# Side-chain changes in a minibinder against OsmC

The target was the osmotically inducible protein OsmC, from Burkholderiaceae.

Target sequence: MRKVVSQFGNGPLQQKLTAGDLHFLSDAEVSKGGEGAGPSPHEYLGAALAACTSMTLKMYSGRKAMNLENAIVTVDIERTNDVEVFSREILLRGNLSPEEKERLLEIADKCPIHKALAGQIQIKTQLVN

Starting binder: GYLKRFLTRQIRRVLGALAAGATVEQFRRMVEALMDFMQQDIDFISDDLRHALRAGDPGEARRERQVRRDVQQMRAQAAARAEELLREASQ

This is the structural model for those sequences.
């Protein structure tokens, strides 16, 4: 994948991010000392799961010739007892049988970001010059 | 089928990237992304194969096995071609 880079942006907590030639922002909410100029880090985490889920359902339905017109995925993240809880809601639009809907729900759990978040994560840190 | 046509187009786009002006670094990253994407397709086909077997549908299981073999072969051929192109770019 392209490397994701973050550096200080404009204001107290804003970040300027790149992924190759793509440019985007992150910021904290005003209640947390930011200016709300972009999604928070947790909102990017939710966006990663939501987008991955929707993309996976689109590709799978295309392969299986299902009439999926949209997969609207909403993710919320709450911290409870030192556990990050992701709540994912999926709205399927299209001419789909109950069996197809059930299969698509099973497939949602198999998207790469779901597997990554549900598995062990290692973070290796290095100070570079 | 649908998947094979889609993959054929994506393989041609990635393998043609150097000639279209990509740097060697960009090309390597595009090839890695393609290989990962095709592996994800193989994994989903394998899950469909398990699903077909649990449902007692041997015809669907045979179709899923054949699609998996085809995609595995396409992935191996694309990887081999990408390595040739990387070698040529380093000369």
């Amino acid at each position: 994948m392209r490397k994701v880079v973050s550096q200080f942006g404009n204001g107290p907590l804003q970040q300027k991010l790149t992924a190759g030639d793509l440019h985007f922002l992150s910021d904290a909410e005003v209640s947390k000392g930011g200016e709300g100029a972009g999604p928070s880090p947790h909102e990017y985490l939710g966006a990663a799961l939501a987008a991955c889920t929707s993309m996976t359902l689109k590709m799978y339905s295309g392969r299986k010739a299902m009439n999926l017109e949209n997969a609207i995925v909403t993710v919320d993240i709450e911290r409870t007892n030192d556990v990050e809880v992701f709540s994912r809601e999926i709205l399927l639009r299209g001419n789909l049988s109950p069996e197809e809907k059930e299969r698509l729900l099973e497939i949602a759990d198999k998207c790469p970001i779901h597997k990554a978040l549900a598995g062990q994560i290692q973070i290796k840190t290095q100070l570079v010059n | 089928g649908y998947l094979k046509r889609f993959l054929t187009r994506q393989i041609r786009r990635v393998l043609g990237a150097l000639a279209a002006g990509a740097t060697v670094e960009q090309f390597r990253r595009m090839v890695e992304a393609l290989m990962d994407f095709m592996q994800q397709d193989i994994d989903f086909i394998s899950d469909d194969l398990r699903h077909a077997l649990r449902a007692g549908d041997p015809g669907e299981a045979r179709r899923e096995r054949q699609v998996r073999r085809d995609v595995q072969q396409m992935r191996a051929q694309a990887a081999a071609r990408a390595e040739e192109l990387l070698r040529e770019a380093s000369q």

None of these binders was made or assayed; all structures and binding effects are predictions.

## 1. R29D and V67E

In the starting binder, R29 on helix 2 sat near the like-charged target K3, while V67 on helix 3 made no lasting contact. The predicted consequence of R29D with V67E was strengthened binding, and this mutant became the parent for the next comparison.

D29 only grazed target M1, but E67 lay against target R63 and formed a salt bridge with it. Relieved repulsion, the new charge pair, or both may have helped.

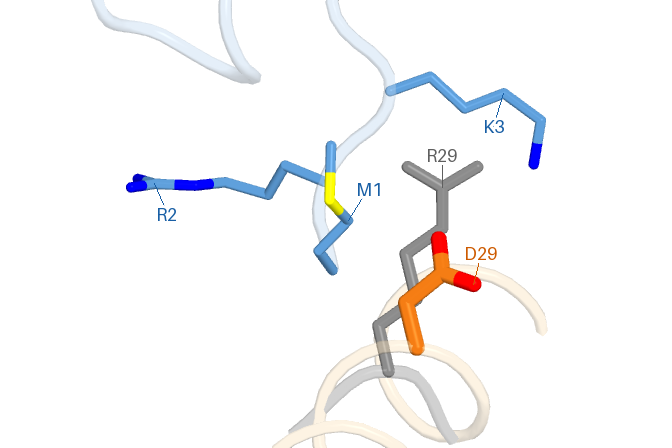
R29D near target M1, R2 and K3, with the old side chain gray, the new one orange and target residues blue. Dashes in these pictures mark polar contacts in a single prediction; the text goes by what most predictions agree on, which may be fewer bonds.

## 2. F44L

Binder F44, on helix 2, rested against target T56, I107 and K110. What F44L produced in the model was tighter binding, and it was carried forward.

L44 kept I107 and K110 but let go of T56. The smaller, flexible leucine perhaps fitted this helical surface more comfortably than a rigid ring.

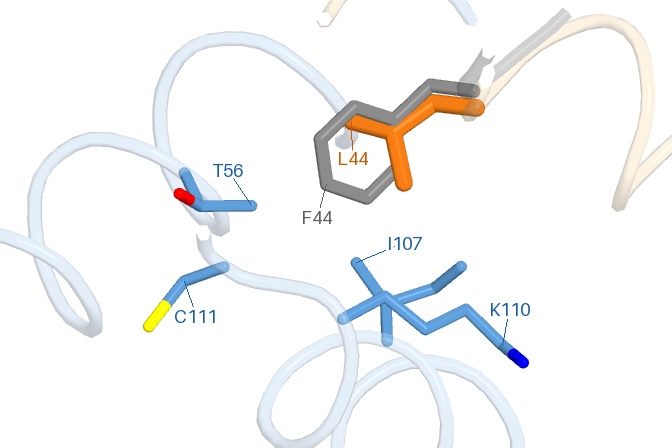
F44L beside target T56, I107, K110 and C111.

## 3. D47E and H51W

Further along helix 2, binder D47 formed salt bridges with target R103 and K110, and binder H51 touched R103. D47E with H51W amounted to a predicted downgrade to binding, so the parent stayed.

E47 kept K110 but lost R103, while W51 touched target R103 and E106. The longer acid may have been misplaced, or the bulky indole may have disturbed R103.

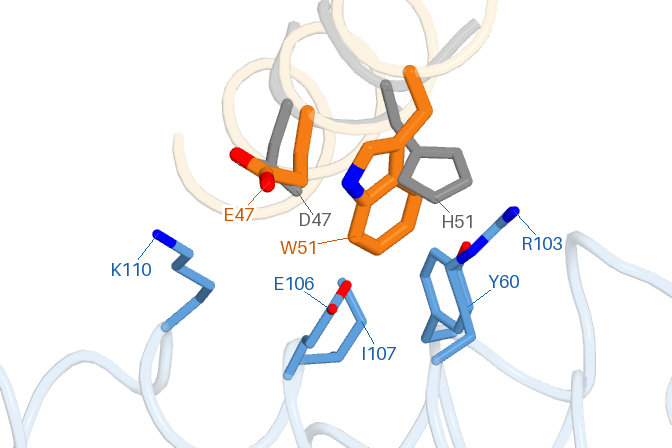
D47E and H51W near target R103, E106 and K110.

## 4. D48Q and E64K

Binder D48, on helix 2, hydrogen-bonded to target Y60 and formed salt bridges with target R63, K64 and R103. Binder E64, on helix 3, also paired with R63 and K64. For the mutant with D48Q and E64K, predicted affinity fell far below the parent's, and it was discarded.

The binder could no longer be placed reliably on the target. Neutralizing one acid and reversing another probably spoiled the match to this basic patch.

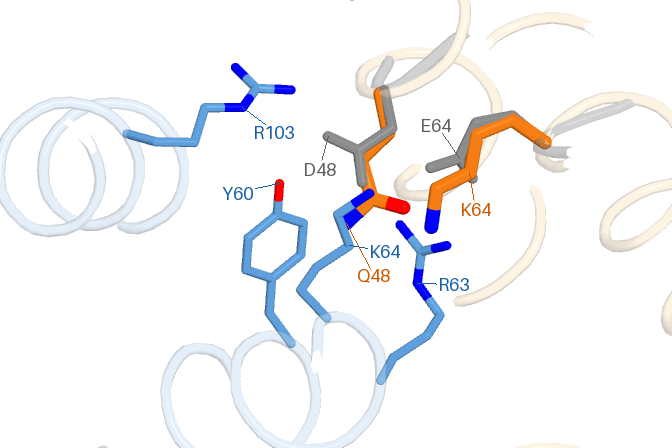
D48Q and E64K laid onto the parent's pose, with target Y60, R63, K64 and R103.

## 5. D29L and I45Q

On the parent's helix 2, D29 contacted target M1 and I45 leaned on target R63. The computed consequence of D29L with I45Q was weakened binding, and neither was kept.

L29 brushed target M1 and R2, Q45 still met R63, and binder L44 gained target T56. These contacts did not explain the loss, though polar glutamine may cover an arginine's hydrocarbon stem less well.

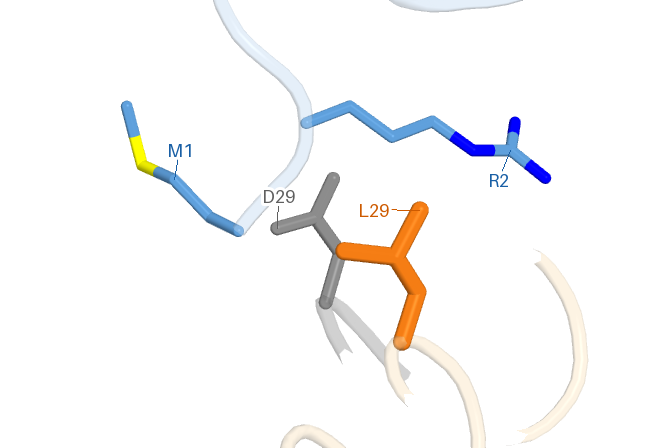
D29L beside target M1 and R2.

## 6. F6R and E25Y

Binder F6, on helix 1, had no consistent partner, while E25 on helix 2 paired with target K3. What F6R with E25Y produced was essentially unaltered predicted binding, and the parent was retained.

R6 skimmed target M59, and Y25 held no regular contact. The lost salt bridge was probably worth little, unless the two mutations offset each other.

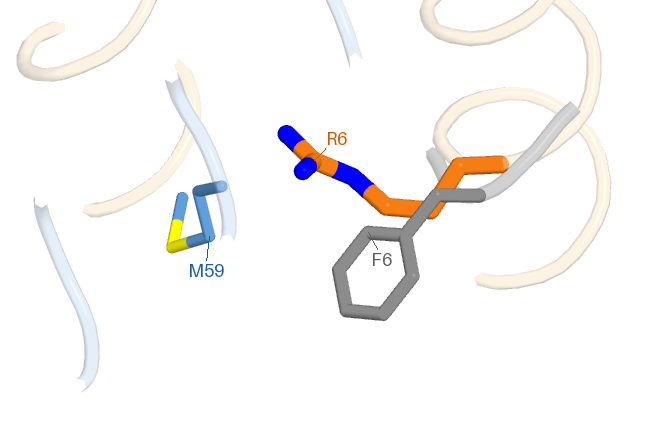
F6R beside target M59.

## 7. L44I and E64R

Binder L44 touched target I107 and K110, and binder E64 paired with target R63 and K64. L44I with E64R was modelled as a downgrade to binding and was dropped.

I44 met target Y60 instead, and R64 faced the positive charges its predecessor had attracted. Binder R50 came near the like-charged target K110, while binder F37, I45 and D48 lost their packing against target M59, R63 and K64, respectively. Repulsion or isoleucine's branching near the backbone may have shifted the interface.

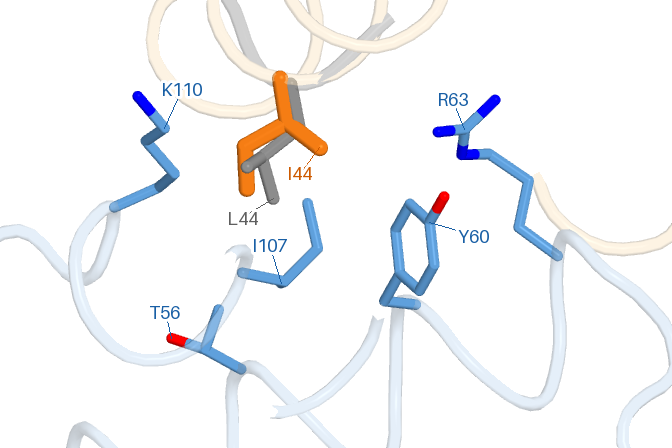
L44I among target T56, Y60, R63, I107 and K110.

## 8. D48R and E64H

Binder D48 and E64 shared target R63 and K64, with D48 also engaging target Y60 and R103. With D48R and E64H, computed affinity fell steeply, leaving the parent in place.

No dependable binding arrangement emerged. Arginine probably clashed with the surrounding positive charge, and histidine could not supply an acid's attraction.

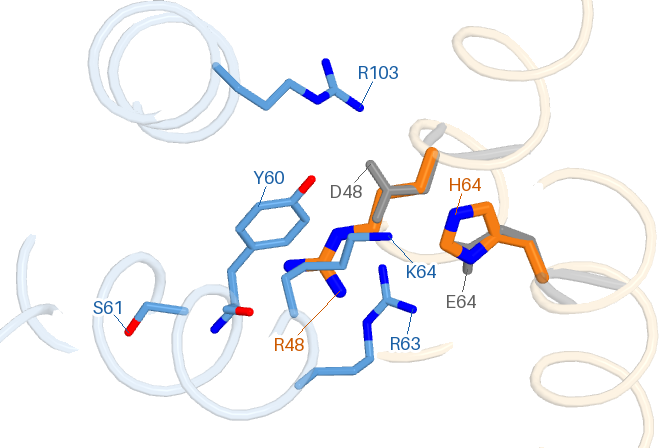
D48R and E64H superimposed on the parent's pose, near target Y60, R63, K64 and R103.

## 9. H51R

Binder H51 lay against target R103. The predicted consequence of H51R was strengthened binding, and this mutant became the parent.

R51 still lay against R103, now bringing like charges together, so the contacts did not explain the gain. Arginines can stack, and the nearby binder acids D47 and D48 may have eased the repulsion.

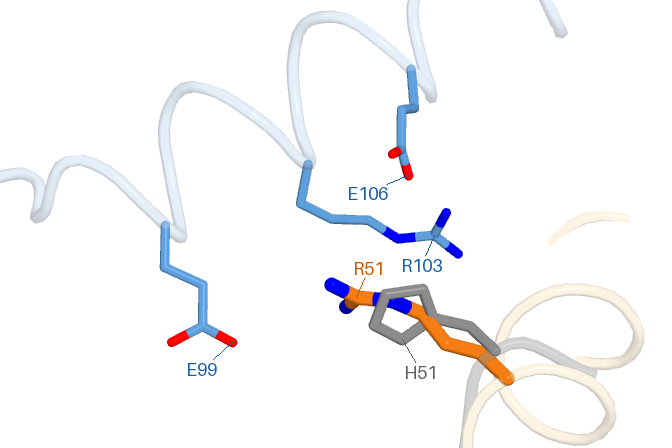
H51R near target E99, R103 and E106.

## 10. F37M and D48L

Binder F37, on helix 2, touched target M59, while binder D48 held target Y60, R63, K64 and R103. What F37M with D48L produced was far weaker predicted binding, and both were rejected.

The modelled complex was too uncertain to show contacts. Leucine resembles aspartate in shape, but its side chain offers neither charge nor hydrogen bonds, a likely cost to which F37M may have added.

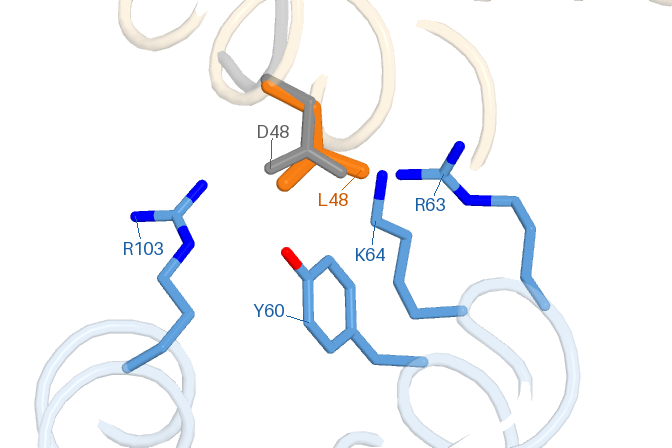
D48L laid onto the parent's pose, with target Y60, R63, K64 and R103.

## 11. Q40N and D48E

Binder Q40, on helix 2, hydrogen-bonded to target T56 and touched target P112; binder D48 sat in the basic patch. Q40N with D48E counted as a predicted downgrade to binding, and the parent stood.

N40 kept P112 but lost the hydrogen bond. E48 retained target Y60, K64 and R103 but not R63. Binder Y2 and D29 gained contact with target R63 and R2, respectively. Both mutations preserved chemistry, suggesting that side-chain length mattered at one or both sites.

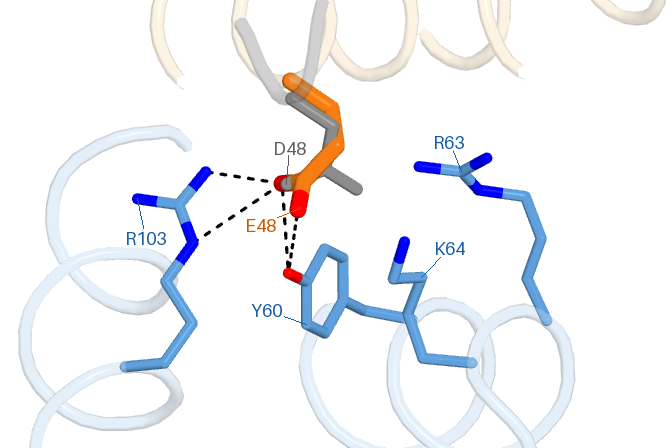
D48E among target Y60, R63, K64 and R103.

## 12. Q40H and D41Q

Binder Q40 engaged target T56 and P112, while its neighbour D41 had no stable contact. For the mutant with Q40H and D41Q, predicted affinity rose, making it the new parent.

H40 touched P112 without the T56 hydrogen bond, Q41 grazed target M59, and binder Y2 gained target R63. That hydrogen bond thus appeared dispensable, though the contacts left the source of the gain unclear.

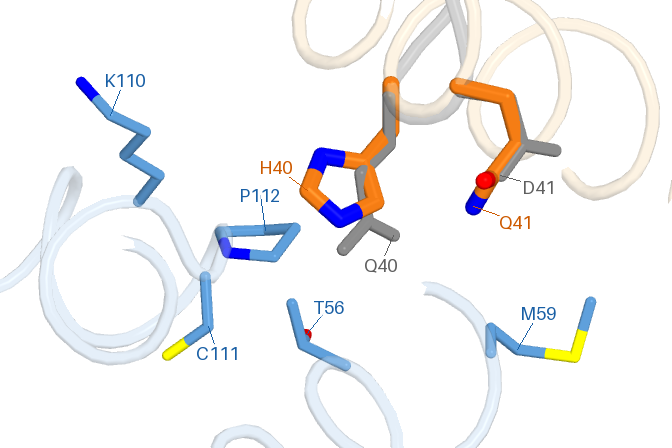
Q40H and D41Q near target T56, M59 and P112.

## 13. F37M and E67L

Binder F37 rested on target M59, and binder E67 paired with target R63. The modelled consequence of F37M with E67L was weakened binding, so neither was adopted.

M37 lost M59, and L67 touched R63 without a salt bridge. Either loss could have contributed, and a bridge gained between binder E25 and target K3 apparently did not compensate.

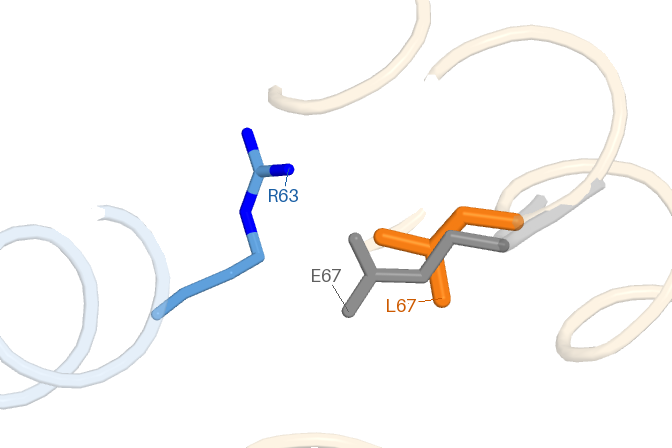
E67L beside target R63.

## 14. D29A and H40Q

Binder D29 lightly brushed target M1 and R2, and binder H40 met target P112. What D29A with H40Q produced was roughly unaltered computed binding, and the parent remained.

A29 grazed M1, and Q40 kept P112. Barring effects that cancelled, neither the acid at 29 nor the ring at 40 seemed essential.

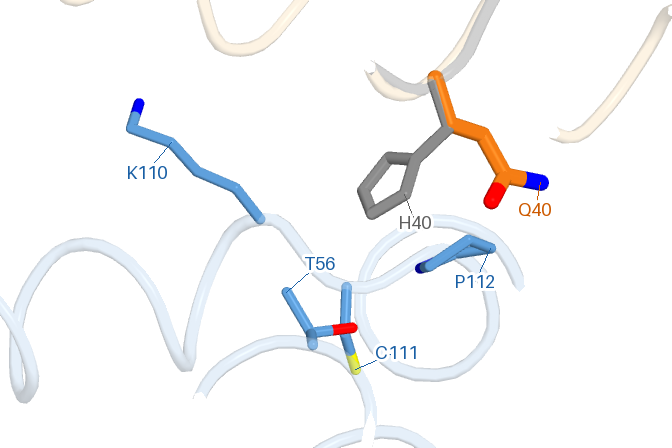
H40Q near target T56, K110, C111 and P112.

## 15. E32N and E67L

Binder E32, on helix 2, scarcely reached target M1, whereas binder E67 formed a salt bridge with target R63. E32N with E67L was a predicted downgrade to binding and was set aside.

N32 had no persistent partner, and L67 kept only its packing against R63. Two setbacks sharing E67L pointed to the lost charge pair, although neither isolated it.

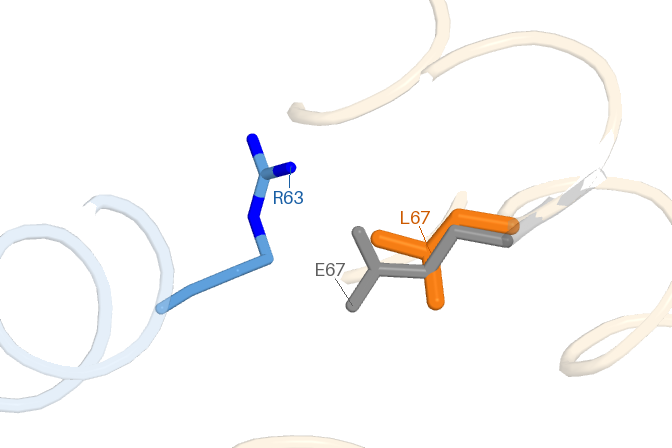
E67L with target R63.

## 16. Y2L

Binder Y2, on helix 1, lay across target G62 and R63. For the Y2L mutant, expected affinity fell relative to the parent, and tyrosine stayed.

L2 reached only G62. Glycine leaves an open spot on a helix, and the broad ring probably covered it while also extending to R63.

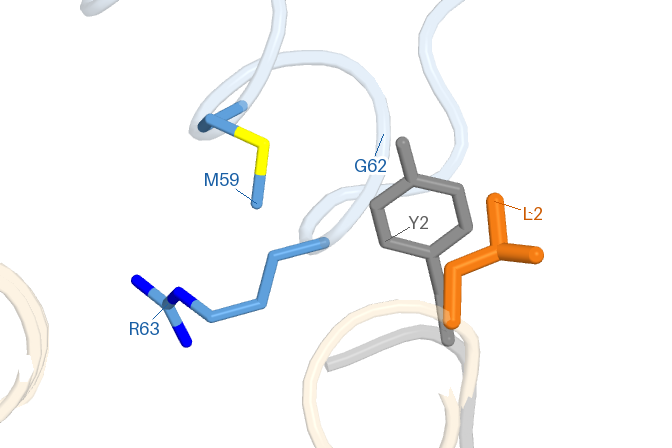
Y2L near target M59, G62 and R63.

## 17. D48F

Binder D48 still hydrogen-bonded to target Y60 and paired with target R63, K64 and R103. The predicted consequence of D48F was greatly weakened binding, and the parent was kept.

The mutant had no trustworthy placement. Changing this position alone was enough for a large loss, probably because a bulky, uncharged ring could not satisfy these polar partners.

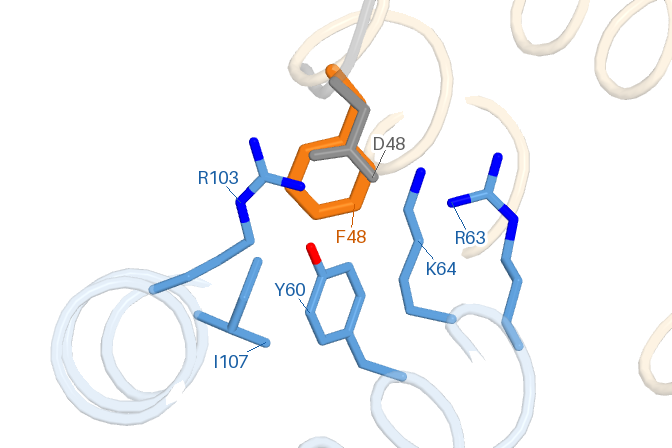
D48F among target Y60, R63, K64, R103 and I107.

## 18. E32F and D48K

Binder E32 just reached target M1, while binder D48 joined target Y60 and the surrounding basic residues. What E32F with D48K produced was far weaker modelled binding, and neither was retained.

New contacts could not be assigned with confidence. Lysine facing positive charges was the likelier cause, given the other mutants at 48, but E32F was not examined separately.

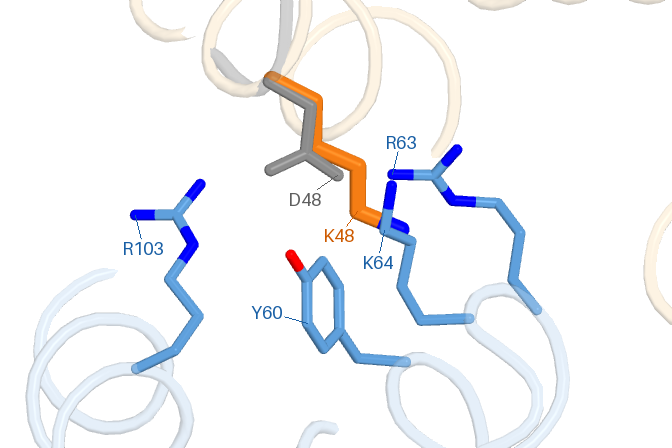
D48K overlaid on the parent's pose, with target Y60, R63, K64 and R103.

## What the target wants from a binder

The best design was mutant 12, carrying R29D, Q40H, D41Q, F44L, H51R and V67E. It was predicted to bind far better than the start, with a confidently modelled interface.

Final binder: GYLKRFLTRQIRRVLGALAAGATVEQFRDMVEALMDFMQHQIDLISDDLRRALRAGDPGEARRERQERRDVQQMRAQAAARAEELLREASQ

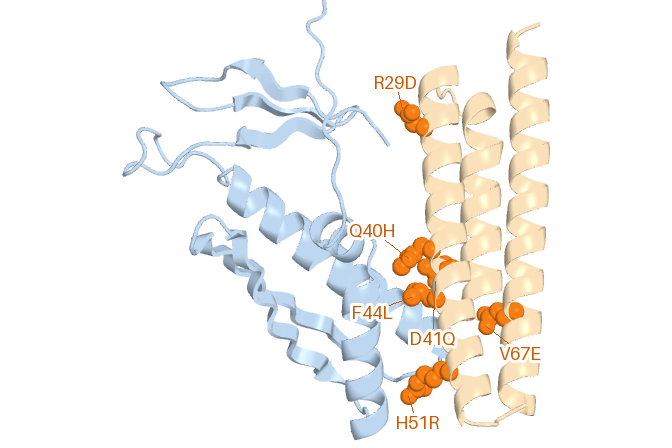
The final complex, with the target pale blue, the binder pale orange and side chains that differ from the start as orange spheres.

Above all, the predictions favored acids facing target R63, K64, R103 and K110. Binder D48 was central, also hydrogen-bonding to target Y60, and binder D47, E60, E64 and E67 completed the network.

Around it, they favored tyrosine over leucine at binder position 2, leucine over phenylalanine at 44 and, despite its charge, arginine over histidine at 51. Hydrophobic binder residues supplied further packing, F6 and F37 against target M59, and L3 and I45 against target R63. Binder position 40 accepted histidine or glutamine beside target P112, and 29 accepted aspartate or alanine.

The predictions argued most strongly against losing the acid at binder position 48. Lengthening the acids at 47 or 48, or giving up those at 64 or 67, also looked unfavorable, though those mutations always came paired with another.